Substitutions in a nanobody against UPF0235 protein ID47_09100

Target, UPF0235 protein ID47_09100 from Alphaproteobacteria: MFYTVRDNEIFLSIRLTPKAAKNSILGVYEDARGAQMLKISVTAPAEDNKANTALVVFLAKKLKIAKSQLSIIQGATHRNKCIQIKGINPTALQSLYKGPA

Starting nanobody, numbered sequentially: QVQLVESGGGLVQAGDSLRLACAASGITISSYNIGWFRQAPGKEREYIARITSDGSKTYYADSVKGRYTISRDNAKNTAYLQMNSLKPEDTANYYCAAQDKYTSGLFEPLYLYWGQGTQVTVSS

This is the structural model for those sequences.
Amino acid sequence: MFYTVRDNEIFLSIRLTPKAAKNSILGVYEDARGAQMLKISVTAPAEDNKANTALVVFLAKKLKIAKSQLSIIQGATHRNKCIQIKGINPTALQSLYKGPA
Amino acid sequence: QVQLVESGGGLVQAGDSLRLACAASGITISSYNIGWFRQAPGKEREYIARITSDGSKTYYADSVKGRYTISRDNAKNTAYLQMNSLKPEDTANYYCAAQDKYTSGLFEPLYLYWGQGTQVTVSS
């Protein structure tokens, strides 16, 4: 899994691609280090925190939560990021990869 | 209570080997992947190695690949890090950590339990 649940918080492993054609969830992949990550593209460029801001806005809309519930807590200057999410049920994560029941 | 206790650190010379152990209590480590991290003075803690719950796969950061070997003995509830050809830049506090066997990630918040660390100092 690309995430873990601790208390009332969720931690996501994200790989961000800036300067893409559209904001999109591209799926889960595993890298050579054995890390599973959710790949997300945003149209915003990387500089001046623009891609990070776009990522947070995009995820907040997908999860139907406030932006203030999301924080990039690791990897702010790297493509691979850890995002903390407060105040949601883990079942809300189904919207991120739309797996069939 | 869950505890991970690292041991085997110390002061060694460049080129030496050390074997770290991570003894677990309060959990059965066969249900967890085990990772090793290190933190050099003034630097962020970094991922260095991970072994799956059944020991079938091992992963390494590029900085230690070929010199370090992670292993586990689930019957003894213990994981190990064999460190060979040590360099002064390997000087750090070394931590073991446990994550749920279904989680596959390198970020620190994905690890539920952490040891207190063991210091490794490599002199030139």
């Amino acid at each position: 899994m690309f995430y873990t649940v601790r208390d009332n918080e969720i931690f996501l492993s994200i790989r961000l691609t800036p300067k893409a054609a559209k904001n999109s969830i591209l799926g889960v992949y595993e890298d050579a280090r054995g890390a599973q990550m959710l790949k997300i593209s945003v149209t915003a460029p990387a500089e001046d925190n623009k891609a990070n801001t776009a990522l947070v806005v995009f995820l907040a809309k997908k999860l139907k939560i406030a932006k203030s519930q999301l924080s990039i807590i690791q990897g702010a200057t790297h493509r691979n990021k850890c995002i903390q999410i407060k105040g949601i049920n883990p079942t809300a994560l189904q919207s991120l990869y739309k797996g069939p029941a | 209570q869950v505890q991970l206790v690292e041991s085997g650190g110390g002061l060694v010379q460049a080129g030496d080997s050390l074997r770290l152990a991570c003894a677990a209590s309060g959990i059965t480590i066969s249900s967890y992947n085990i990772g090793w991290f290190r933190q050099a003075p003034g630097k962020e803690r970094e991922y260095i190695a991970r072994i799956t719950s059944d020991g079938s796969k091992t992963y390494y950061a590029d900085s230690v690949k070929g010199r370090y070997t992670i292993s586990r003995d689930n019957a003894k509830n213990t994981a190990y890090l064999q460190m060979n050809s040590l360099k002064p830049e390997d000087t750090a506090n070394y931590y073991c950590a446990a994550q749920d066997k279904y989680t596959s990630g390198l970020f620190e918040p994905l690890y539920l339990y952490w040891g207190q660390g063991t210091q490794v100092t490599v002199s030139s």

All structures and binding outcomes here are computed predictions, not measurements.

The first variant is F107D+L110F+Y111F, in the nanobody's CDR3. Phe107 rests against target Ser13, Gln74 and Asn80 to Cys82, Leu110 against target Tyr3 and Thr4, and Tyr111 grazes target Arg6. The change is predicted to be neutral, so the starting design remains the current lead. Asp107 hydrogen-bonds to target Ser13, and Phe110 extends to target Phe2 and Ser13. These gains may offset the lost ring at 107 and lost backbone bonds to target Met1.

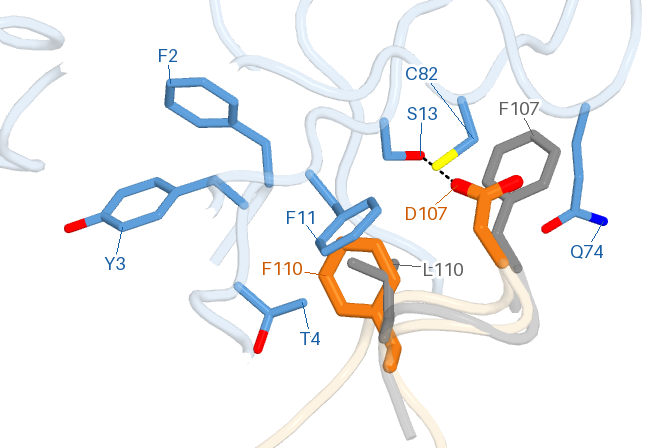
F107D and L110F near target Thr4, Ser13 and Cys82, with old side chains gray, new ones orange and target residues blue. The close-ups each come from a single predicted structure, whose polar contacts are dashed; only those that persist from model to model count as bonds in the text.

E108K+P109L+Y111R alters Glu108 and Pro109, whose backbones bond to target Gln74 and Arg6 respectively, along with peripheral Tyr111. Pro109 also contacts target Phe11, Ile73 and Cys82. This variant is predicted to bind far more weakly than the current lead and cannot be placed reliably. Leucine may crowd the site, or the added positive charges may repel target Arg6.

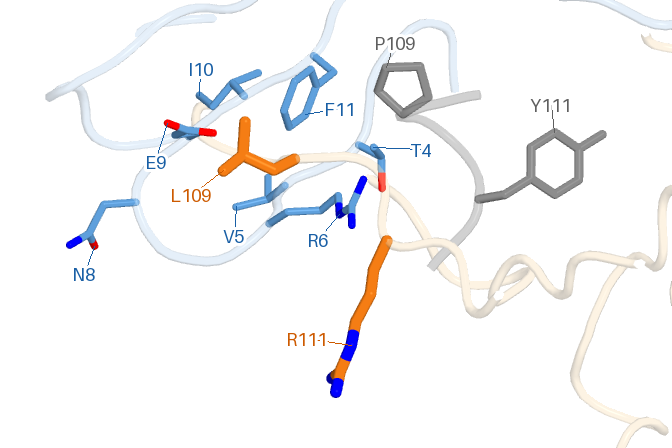
P109L and Y111R, laid onto the lead's pose, near target Arg6 and Phe11.

S104G+L110Q replaces Ser104, backbone-bonded to target Met1 and Gln36, and Leu110, beside target Tyr3 and Thr4. The predicted effect is favorable, and this becomes the current lead. Gly104 keeps its backbone bonds, while Gln110 hydrogen-bonds to target Ser13 and the Phe11 backbone. Binder Thr103 also gains a bond to target Thr4. An amide plausibly suits these polar strand groups better than leucine, though neither substitution is isolated.

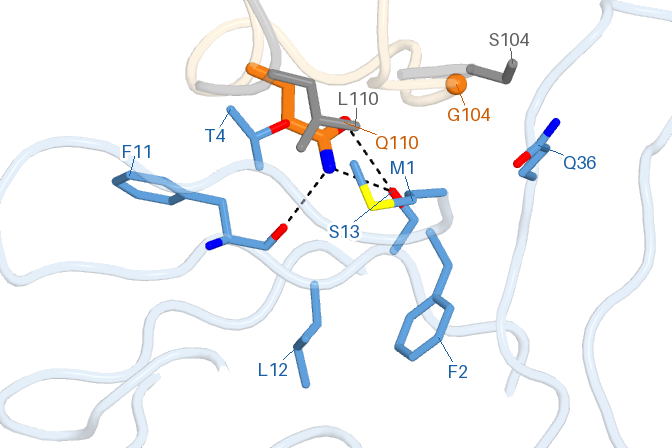
L110Q and S104G near target Met1, Phe11, Ser13 and Gln36.

F107V+Q110E changes the ring lying over target Ser13 and Cys82 and the amide bonded to target Phe11 and Ser13. Predicted affinity is far lower than the current lead's, with no dependable pose. Valine covers less surface, and glutamate cannot donate a hydrogen bond as glutamine does, so either could be responsible.

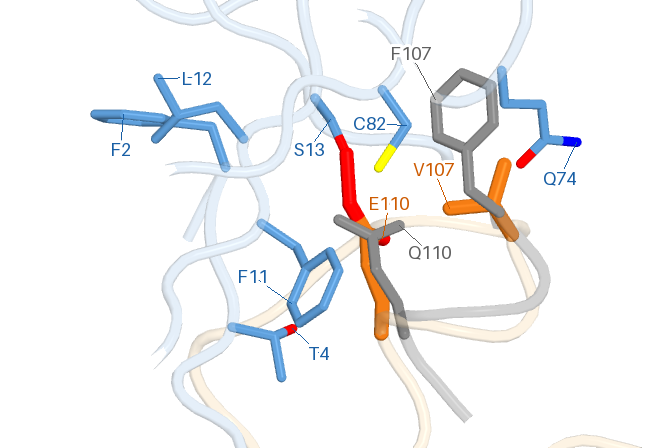
Q110E and F107V near target Phe11, Ser13 and Cys82.

In T103V+G105S+P109A, the outgoing Thr103 bonds to target Thr4, Gly105 skims target Met1 and Ser13, and Pro109 contacts target Arg6, Phe11 and Ile73. Predicted binding improves, making this the current lead. Val103 settles against target Met1, and Ser105 stays marginal. Ala109 keeps the Arg6 backbone bond and the Phe11 contact. Gln110 trades its bond to target Phe11 for bonds to Thr4, suggesting that the loop seats itself differently without proline.

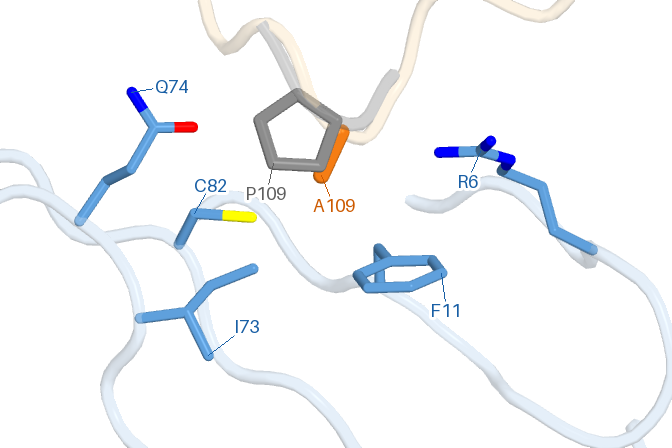
P109A near target Arg6, Phe11 and Ile73.

S105T+Q110V replaces Ser105, lightly touching target Ser13, and Gln110, bonded to target Thr4 and Ser13. It is a large predicted setback, and the binding mode becomes uncertain. Valine cannot make glutamine's side-chain bonds, and both new residues branch at the beta carbon, which may constrain the loop.

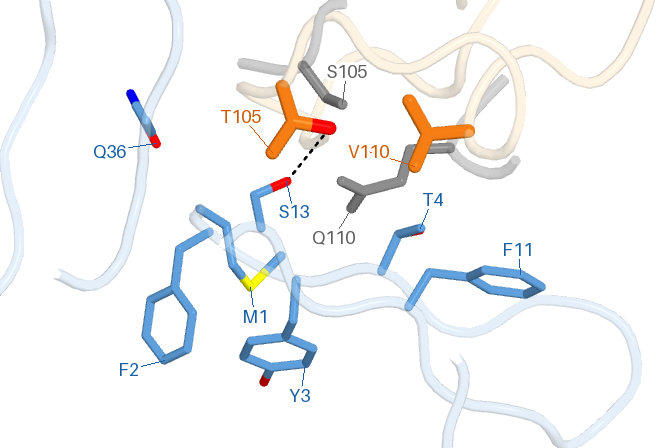
Q110V and S105T near target Thr4, Phe11 and Ser13.

N33D+Y102N+G104F involves CDR1 Asn33, which has no lasting target contact, and Tyr102 and Gly104, backbone-bonded to target Met1 and Gln36 respectively. The variant is expected to bind far more weakly than the current lead. Both bonds survive and Phe104 leans on Gln36, but CDR2 Arg50 loses its bond to target Gly34. These small shifts hardly explain the drop.

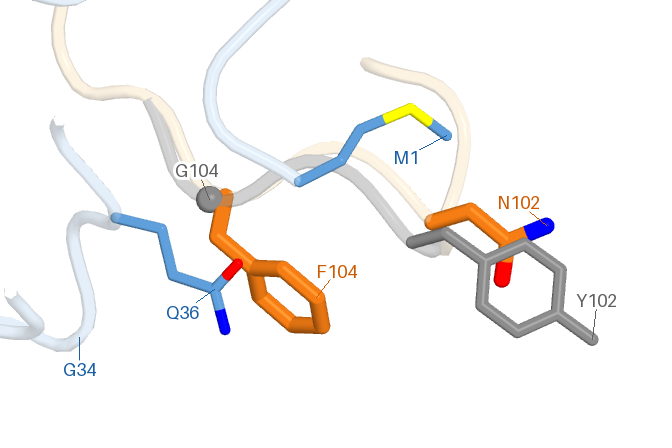
G104F and Y102N near target Met1, Gly34 and Gln36.

V103Q+G104I+L112E changes Val103, against target Met1, Gly104, bonded to target Gln36, and Leu112, against target Arg6. The prediction is strongly unfavorable, with no settled placement. Isoleucine may not fit where glycine approaches the target, and the other substitutions make nonpolar contact residues polar.

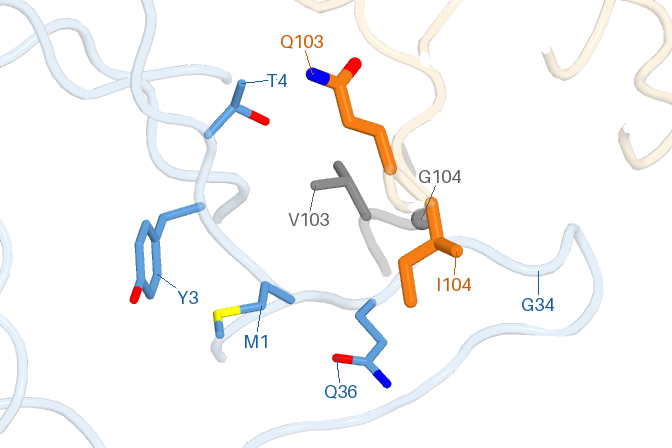
G104I and V103Q near target Met1 and Gln36.

K57R+F107I pairs CDR2 Lys57, which only brushes target Glu30, with Phe107, spread across target Ser13, Gln74 and Asn80 to Cys82. Computed affinity is far below the current lead's, and the pose is unreliable. Since the lysine change is conservative and peripheral, Ile107 is the likelier cause. Aspartate was tolerated here in an earlier combination, so beta branching may matter more than losing the ring.

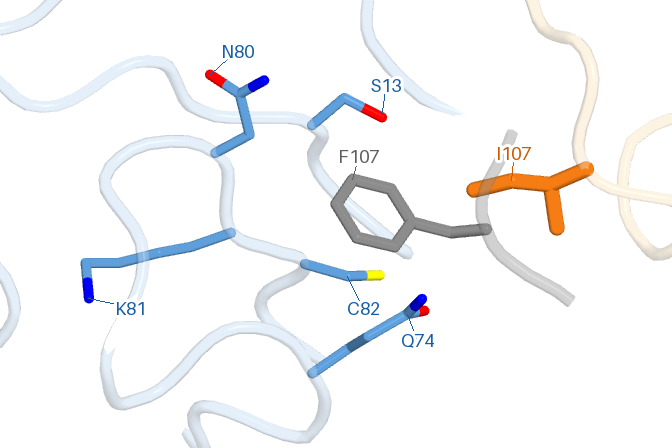
F107I near target Ser13, Gln74 and Cys82.

Y102V+V103E replaces neighbors that both meet target Met1, Tyr102 through its backbone and Val103 through nonpolar contact. Modelled engagement is greatly reduced, leaving no trustworthy complex. A carboxylate is probably a poor partner for methionine, and the missing aromatic ring may also matter.

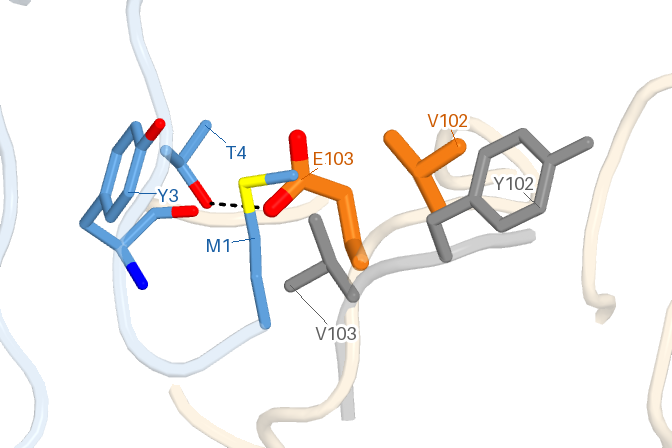
V103E and Y102V near target Met1, Tyr3 and Thr4.

R50S+Y102T changes Arg50, bonded to the target Gly34 backbone, and Tyr102, backbone-bonded to target Met1. This is a large setback for predicted binding. Thr102 keeps its bond, but Ser50 makes no stable contact, and Gly104 switches from target Gln36 to Ala35. Serine is probably too short to serve as the CDR2 anchor, though Thr102 may share the cost.

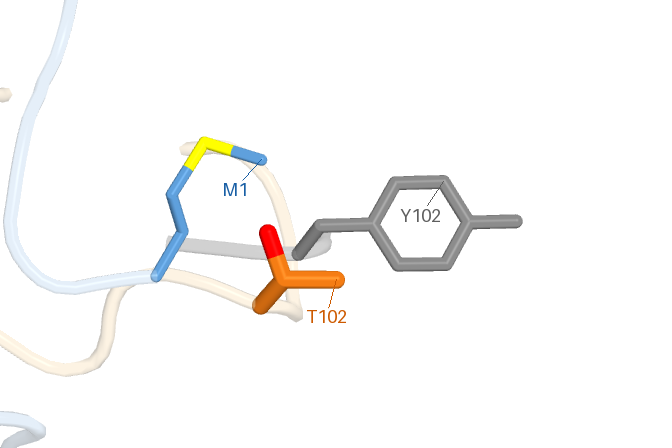
Y102T beside target Met1.

V103P+Y111F alters Val103, against target Met1, and Tyr111, at the fringe of target Arg6. The variant is predicted to bind much more weakly than the current lead. Pro103 forms a backbone bond with Met1, Phe111 remains peripheral, and Gln110 shifts its bond from the target Thr4 backbone to that of Phe11. The contacts offer little explanation, but proline may distort the loop.

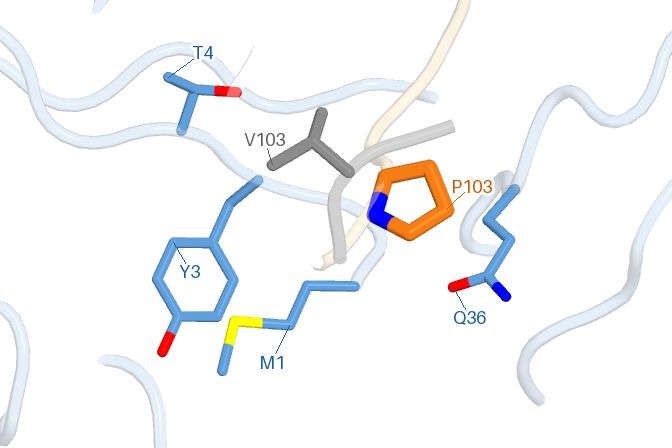
V103P near target Met1 and Gln36.

Y102W+L106D replaces Tyr102, bonded to target Met1, and Leu106, which lies on target Arg33 and Ala35. The predicted effect is neutral, and the current lead stays. Trp102 preserves the backbone bond, and Asp106 forms a salt bridge with Arg33. Another aromatic seems acceptable at 102, and charge pairing may make up for the leucine contact.

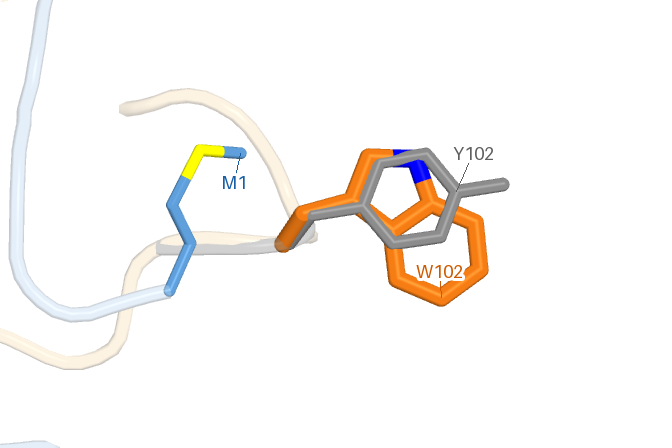
Y102W beside target Met1.

L106G+E108A trims Leu106, on target Arg33 and Ala35, and Glu108, now only skirting target Arg6 and Gln74. Predicted affinity is higher, and this becomes the current lead. Neither new residue makes much contact. However, Val103 takes over the backbone bond to target Gln36 from Gly104, Gln110 bonds to the target Phe11 backbone instead of Thr4's, and Arg50 releases target Gly34. Smaller side chains may let the loop settle more comfortably.

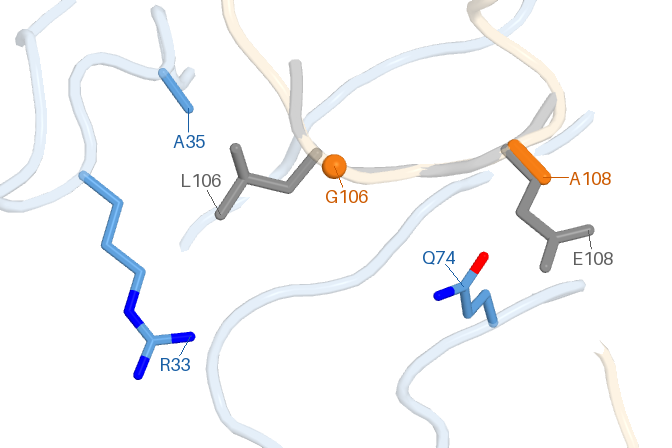
L106G and E108A near target Arg33, Ala35 and Gln74.

Y59F+G106L changes CDR2 Tyr59, lying on target Arg33 and Gly34, and Gly106, just reaching target Gln74. Modelled engagement is reduced relative to the current lead. Phe59 keeps the same contacts and Leu106 returns to target Arg33 and Ala35, while the Gln36 bond reverts to Gly104 and Gln110 loses its Phe11 bond. This reversal suggests that leucine favors the earlier loop arrangement, although the missing hydroxyl could contribute.

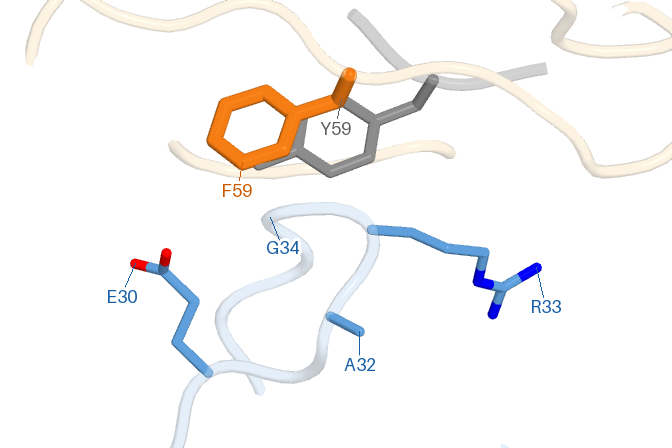
Y59F near target Arg33 and Gly34.

V103N+G106S+Q110S alters Val103, backbone-bonded to target Gln36, Gly106, near target Gln74, and Gln110, bonded to target Phe11 and Ser13. It is a major predicted setback, without a credible pose. Ser110 is probably too short to span glutamine's partners, but the other substitutions may also unsettle the loop.

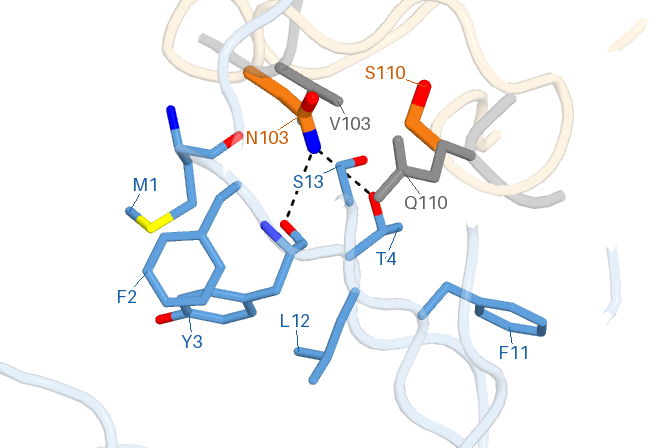
V103N and Q110S near target Met1, Phe11 and Ser13.

A108L+L112I replaces Ala108, loosely adjoining target Arg6 and Gln74, and Leu112, resting on target Arg6. The variant is expected to bind far more weakly than the current lead. Leu108 gains a backbone bond to Gln74 and Ile112 still meets Arg6, so the contacts do not account for the loss.

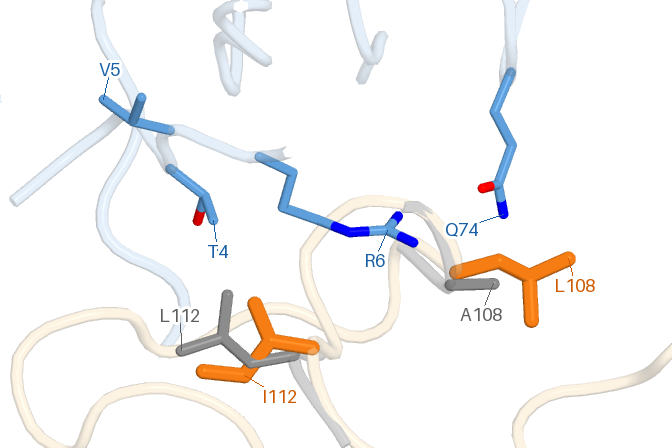
L112I and A108L near target Arg6 and Gln74.

A109Y+Q110T changes Ala109, which meets target Arg6 and Phe11, and Gln110, which meets target Thr4, Phe11 and Ser13. The prediction is strongly unfavorable, and the placement is uncertain. Tyrosine may be too large for a site that accepts proline and alanine, while threonine lacks glutamine's reach.

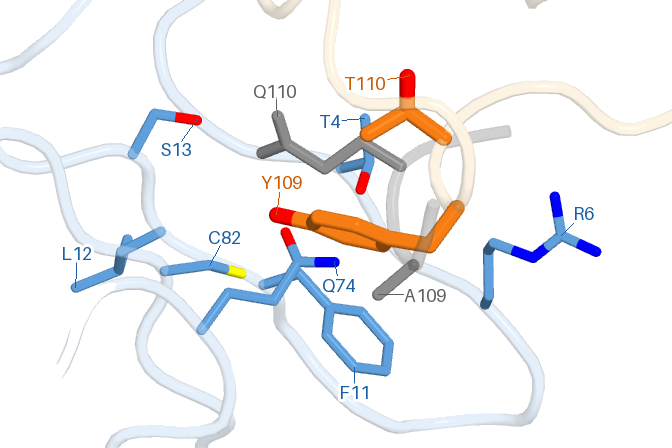
A109Y and Q110T near target Arg6, Phe11 and Ser13.

The best design overall carries T103V+S104G+G105S+L106G+E108A+P109A+L110Q. It is predicted to bind far better than the starting nanobody, with a confidently modelled interface.

Final sequence: QVQLVESGGGLVQAGDSLRLACAASGITISSYNIGWFRQAPGKEREYIARITSDGSKTYYADSVKGRYTISRDNAKNTAYLQMNSLKPEDTANYYCAAQDKYVGSGFAAQYLYWGQGTQVTVSS

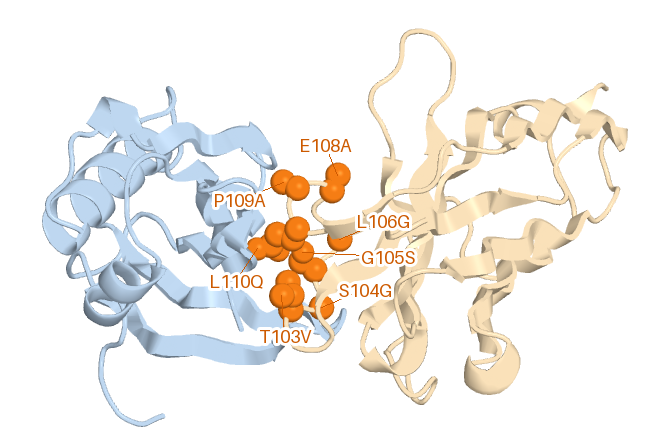
The whole final complex, with the target pale blue, the binder pale orange and side chains that differ from the start as orange spheres.

The predictions favor a CDR3 that lies across the target's strands with a few anchors joined by small residues. Binder Phe107 covers target Ser13, Gln74 and Asn80 to Cys82. Gln110 offers a long, neutral amide to target Ser13 and the Phe11 backbone, and Leu112 rests on target Arg6. The backbones of binder residues 102, 103 and 109 bond to target Met1, Gln36 and Arg6 respectively, with an aromatic favored at 102, valine at 103 and alanine at 109. Glycine at 104 and 106, serine at 105 and alanine at 108 complete the loop. Outside it, binder Arg50, Tyr59 and framework Asp62 hold target Arg33 through a hydrogen bond to its backbone, aromatic contact and a salt bridge.

The predictions disfavor bulk at 104, 108 and 109, beta branching at 107, short or acidic residues at 110, small residues at 50 and 102, and proline, amides or glutamate at 103. Every substitution was tried in combination, so these preferences remain inferences about individual positions.